Researcher: The target is a bacterial GCN5 N-acetyltransferase: MQIRKAQPQDCEAIVFGNCAMALETENKKLDKKRVTKGVKALLNDESKGFYIVAEENGEVIGQLMITYEWSDWRNGTFWWIQSVYIAKEHRRKGVYTRLYAYIREKCQEHNVCGIRLYVDKNNVNARQTYEKLGMEFSHYDFMEEDFVL

The starting design is a 93-residue minibinder: VNLNLDVSGLDGLSDDELQRELAEAAEELYAAYEAVMSGSGERGEVVEELIELADDFFDYLAMLAQGSFRLSSDEYRELIAEARAIAALLRAQ

How does it sit?

Modeller: These structures and binding outcomes are computational predictions, and none has been measured. The binder's second helix lies across the target, with Asp59 hydrogen-bonding to target Tyr96 and Thr97, and Ala62 and Met63 resting against Tyr96. The first helix meets the target from Asn122 to Lys132, while the third helix's Glu82 forms a salt bridge with target Arg92.

Researcher: In the first round, does L64A weaken the interaction?

Modeller: No, the predicted interaction is essentially unaffected. Leu64, in the second helix, only grazes target Asn123. Alanine makes a backbone hydrogen bond there, while binder Asp59 loses its bond to the target's Tyr96 backbone. The running best stays as it is.

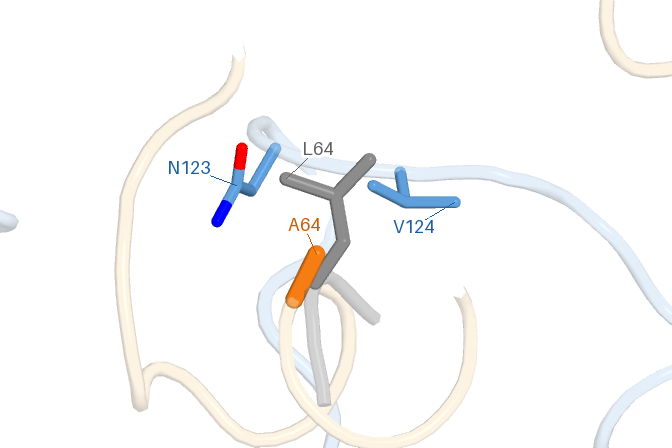
L64A near target Asn123 and Val124, with the old side chain gray, the new one orange and target residues blue. In every panel, a dashed line is a polar contact in that particular model; the text goes by what most predictions agree on, which may be fewer bonds.

Researcher: Is A62L bad news for binding?

Modeller: No, good news: predicted binding rises. Leucine keeps alanine's contacts with target Tyr96 and Thr129, reaches Tyr130 and Leu133, and adds a backbone hydrogen bond to Tyr130. It probably fills a hydrophobic space that a methyl group leaves partly empty. A62L joins the running best.

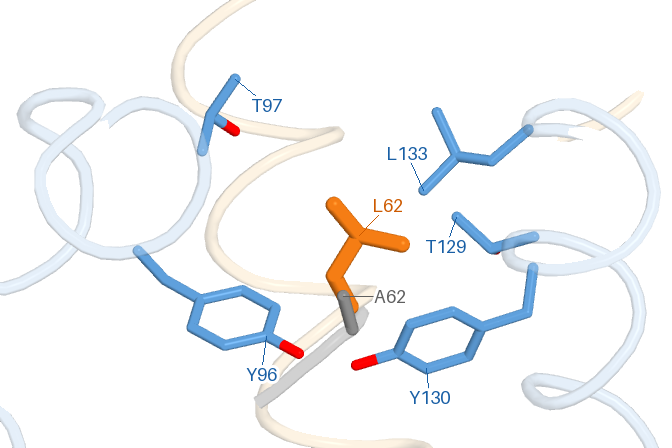
A62L with target Tyr96, Thr97, Thr129, Tyr130 and Leu133.

Researcher: Does L64R reduce binding?

Modeller: No, modelled binding holds. In the running best, Leu64 lies against target Asn123 and makes a backbone hydrogen bond to it. Arginine trades that for a salt bridge with target Glu24, but also approaches the positive Arg91. Attraction and repulsion may cancel, and leucine stays.

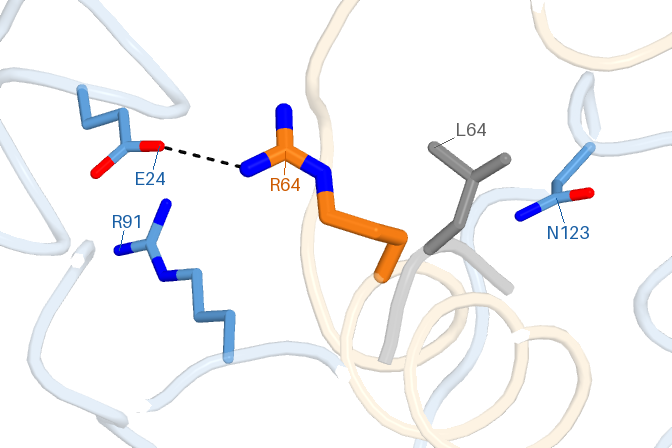
L64R with target Glu24, Arg91 and Asn123.

Researcher: Any binding penalty from F58L?

Modeller: Yes, a predicted penalty. Phe58, in the second helix, just brushes target Thr129, and leucine has no lasting contact. So small a loss hardly explains the result, though the ring might support the binder's own fold. Phenylalanine stays.

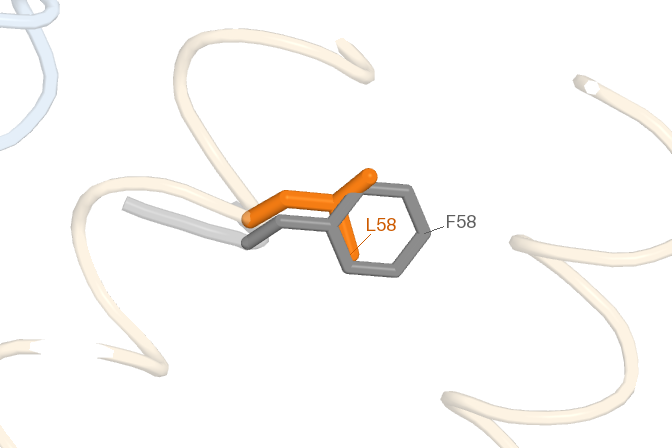
F58L, with no target residue close enough to be drawn.

Researcher: Is D59K expected to enhance or reduce affinity?

Modeller: It is expected to do neither. Asp59 hydrogen-bonds to the backbone of target Gly94, Tyr96 and Thr97, and to the Thr97 side chain. Lysine gives those bonds up and lies along target Thr97 and Tyr100. New hydrogen bonds, from binder Asp56 to target Thr97 and binder Tyr30 to the target's Lys132 backbone, may compensate. The change is not kept.

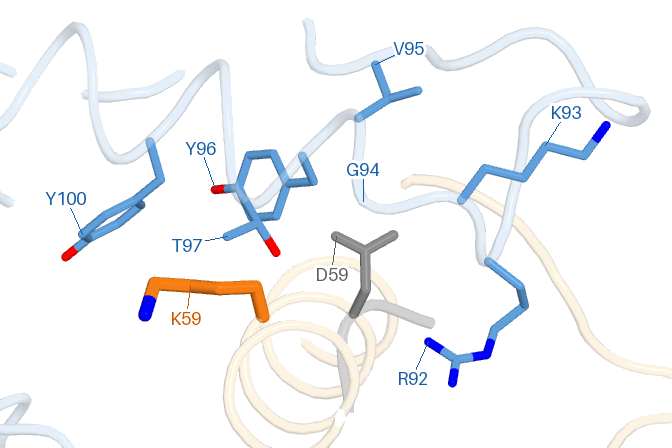
D59K beside target Arg92 through Thr97, and Tyr100.

Researcher: Does E27T weaken the interaction?

Modeller: No, the computed interaction is much the same. This first-helix position exchanges a salt bridge with target Lys132 for a hydrogen bond to Gln128, apparently an even trade. The running best is unchanged.

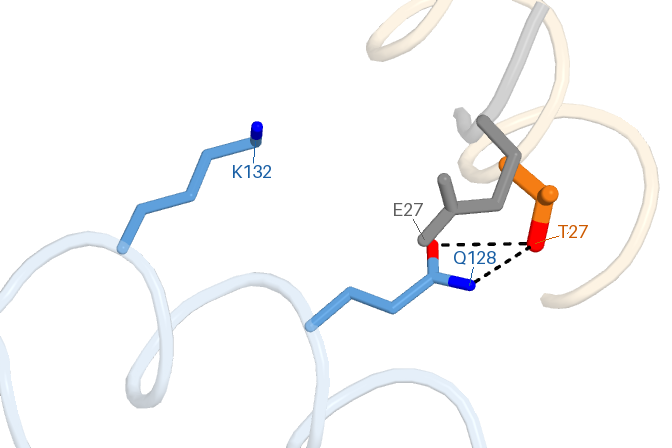
E27T with target Gln128 and Lys132.

Researcher: Are E27S and F69V together bad news?

Modeller: No, predicted binding rises. Serine gives up the salt bridge to target Lys132 and scarcely reaches Gln128, but binder Glu34 now pairs with that lysine. In the loop after the second helix, valine rests against target Arg91 as phenylalanine did, and neighbouring binder Ser68 gains contact with target Val84. The credit cannot be divided between the changes, and both enter the running best.

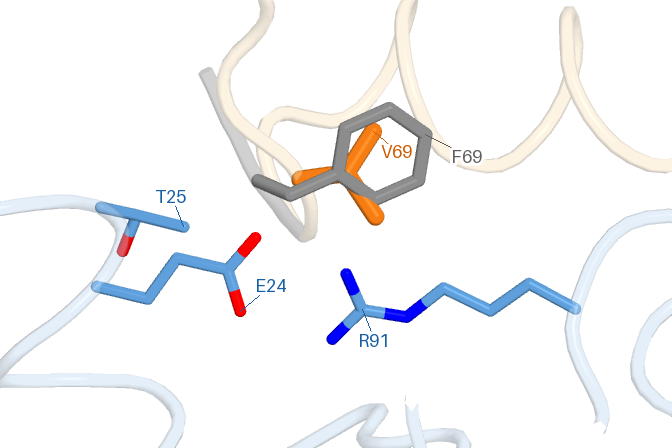
F69V with target Glu24, Thr25 and Arg91.

Researcher: Does S68L reduce binding?

Modeller: No, predicted binding holds. Both residues touch target Val84, while binder Gln66 moves from Val84 to target Leu117. The extra hydrophobic bulk seems merely to redistribute contacts, so serine remains.

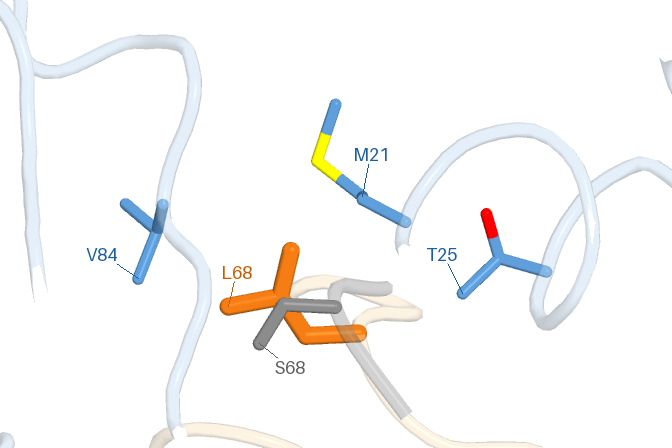
S68L with target Met21, Thr25 and Val84.

Researcher: Any penalty from D59E?

Modeller: Yes, the prediction shows a penalty. Glutamate keeps aspartate's hydrogen bonds to target Gly94, Tyr96 and Thr97. However, binder Leu62 loses its backbone bond to target Tyr130, and target Lys132 exchanges binder Tyr30 and Glu34 for Asp55 and Phe58. Holding the same bonds with a longer side chain may nudge the helix. That is tentative, since lysine drops those bonds at no predicted cost. Asp59 stays.

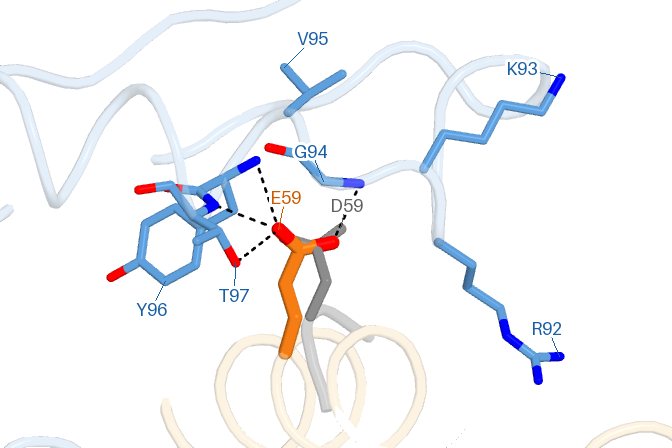
D59E beside target Arg92 through Thr97.

Researcher: Is Q19E expected to enhance or reduce affinity?

Modeller: Neither is expected. Gln19, in the first helix, skims target Asn122 and Asn123. Glutamate settles against Asn123 without finding a charged partner, and binder Ala65 loses its backbone bond to target Asp120. The change is set aside.

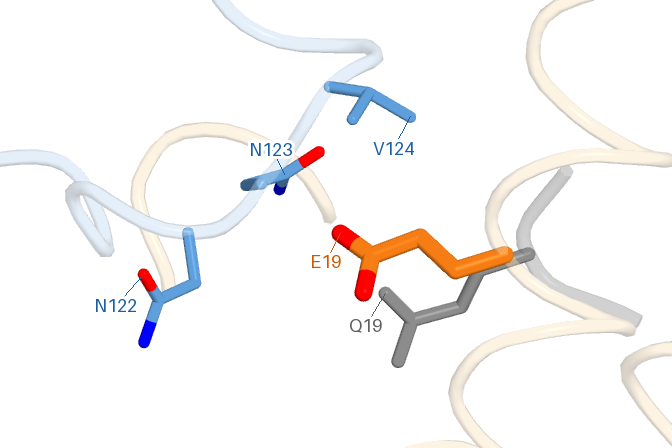
Q19E with target Asn122, Asn123 and Val124.

Researcher: Do Q19M and R20K weaken the interaction?

Modeller: No, the modelled interaction is essentially unaffected. Methionine makes fuller contact with target Asn122 than glutamine does, and neither arginine nor lysine at position 20 engages the target consistently. This edge of the interface looks tolerant, and neither change is kept.

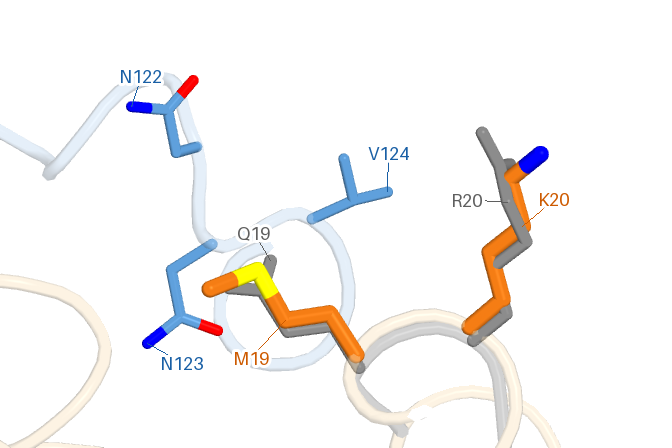
Q19M and R20K with target Asn122, Asn123 and Val124.

Researcher: Is D56N bad news for binding?

Modeller: No, it is good news in the prediction. Asp56, in the second helix, leans against target Arg92. Asparagine keeps that contact and adds a hydrogen bond to the arginine's backbone, although binder Arg70 loses one to target Thr25. An amide can donate a hydrogen bond to a backbone carbonyl, which a carboxylate cannot, and that may explain the gain. D56N joins the running best.

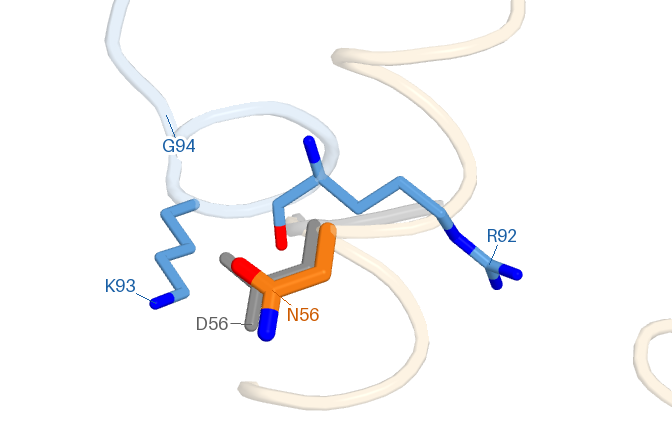
D56N with target Arg92, Lys93 and Gly94.

Researcher: Do N56Y and M63I reduce binding?

Modeller: Yes, they reduce predicted binding. Tyrosine spreads over target Arg92, Lys93 and Gly94 but lacks asparagine's backbone bond. Isoleucine meets the same target residues as methionine: Ile86, Arg91 and Tyr96. The missing bond or the stiffer, branched side chain could be responsible, and both changes are dropped.

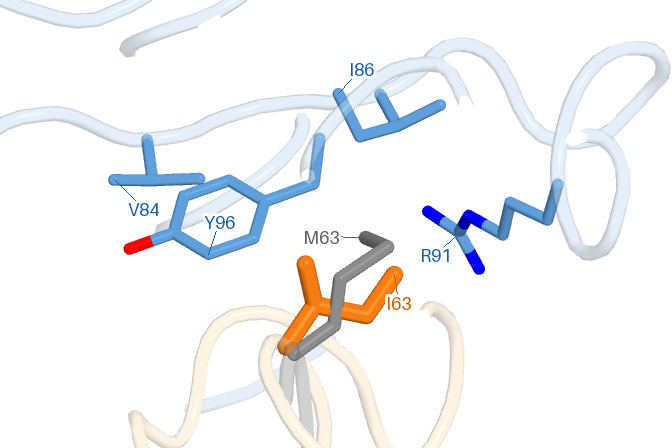
M63I with target Val84, Ile86, Arg91 and Tyr96.

Researcher: Any penalty from E82R?

Modeller: Yes, a large predicted penalty. The third helix's salt bridge with target Arg92 gives way to two positive charges side by side. Binder Glu78 pairs with Arg92 instead, but that apparently cannot offset the repulsion. Glu82 stays.

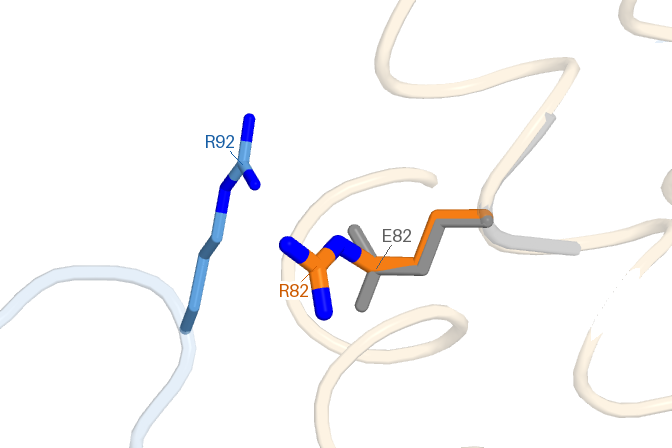
E82R with target Arg92.

Researcher: Is A26K expected to enhance or reduce affinity?

Modeller: It is expected to reduce it sharply. Ala26, in the first helix, hardly reaches target Gln128, whereas lysine hydrogen-bonds to Asn125, Gln128 and Thr129. Yet binder Tyr30 loses target Gln128, binder Ser68 loses target Val84, and Ala65's backbone bond to target Asp120 disappears. Lysine may be wedging the surfaces apart, or paying to bury its charge. Alanine remains.

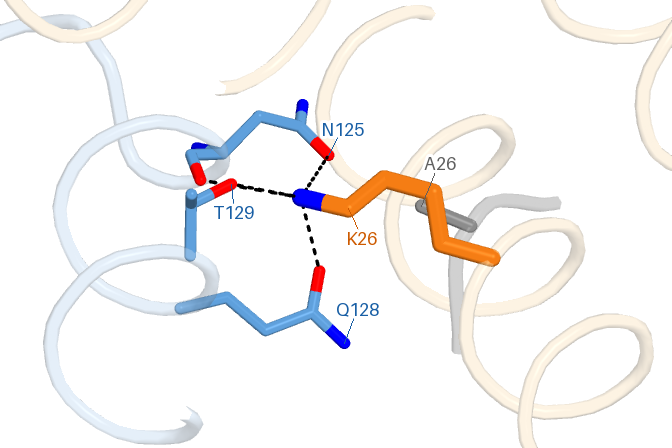
A26K with target Asn125, Gln128 and Thr129.

Researcher: Do A65P and V69A weaken the interaction?

Modeller: Yes, the predicted interaction is far weaker, and the binder sits differently. Ala65 nestles against target Ala126 and Tyr130 and bonds backbone to backbone with Asp120, whereas proline only grazes Glu24 and Thr25. Position 69 leaves target Arg91 for a glancing contact with Glu24. Proline has no backbone NH and distorts helices, making it a plausible cause, but the changes come together. Neither is kept.

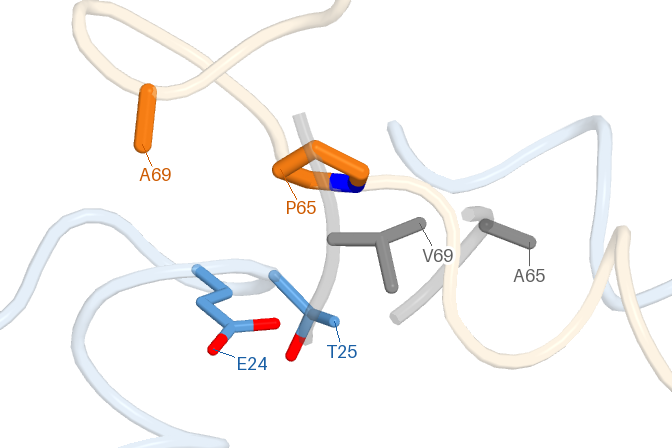
A65P and V69A near target Glu24 and Thr25, with the old binder laid onto the new pose.

Researcher: Which design is best overall?

Modeller: The one carrying E27S, D56N, A62L and F69V. It has a confidently modelled interface and is predicted to bind far better than the start: VNLNLDVSGLDGLSDDELQRELAEAASELYAAYEAVMSGSGERGEVVEELIELADNFFDYLLMLAQGSVRLSSDEYRELIAEARAIAALLRAQ

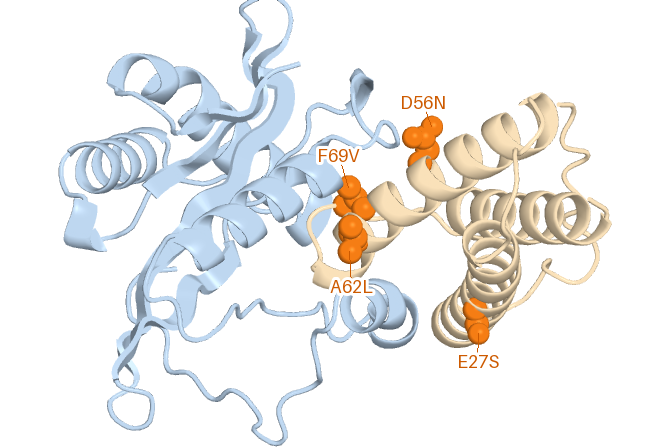
The final complex, with the target pale blue, the binder pale orange and side chains that differ from the start as orange spheres.

Researcher: What does this target want from a binder?

Modeller: The predictions favor an interface carried by the second helix. Leucine at 62 fits among target Tyr96, Thr129, Tyr130 and Leu133, with Met63 beside it and Ala65 close to the target's Asp120 backbone. Phenylalanine is preferred to leucine at 58, and aspartate to glutamate at 59, although lysine is tolerated there. Target Arg92 favors an amide at 56 for its backbone and an acid at 82 for its charge. Ser27 and Val69 are favored as a pair, while positions 19, 20, 64 and 68 accept the substitutions tried.

The predictions argue against a positive charge at 82, lysine in place of the small Ala26, and the pairs N56Y with M63I and A65P with V69A. Extra hydrogen bonds at one position are no guarantee of better predicted binding when contacts elsewhere are lost.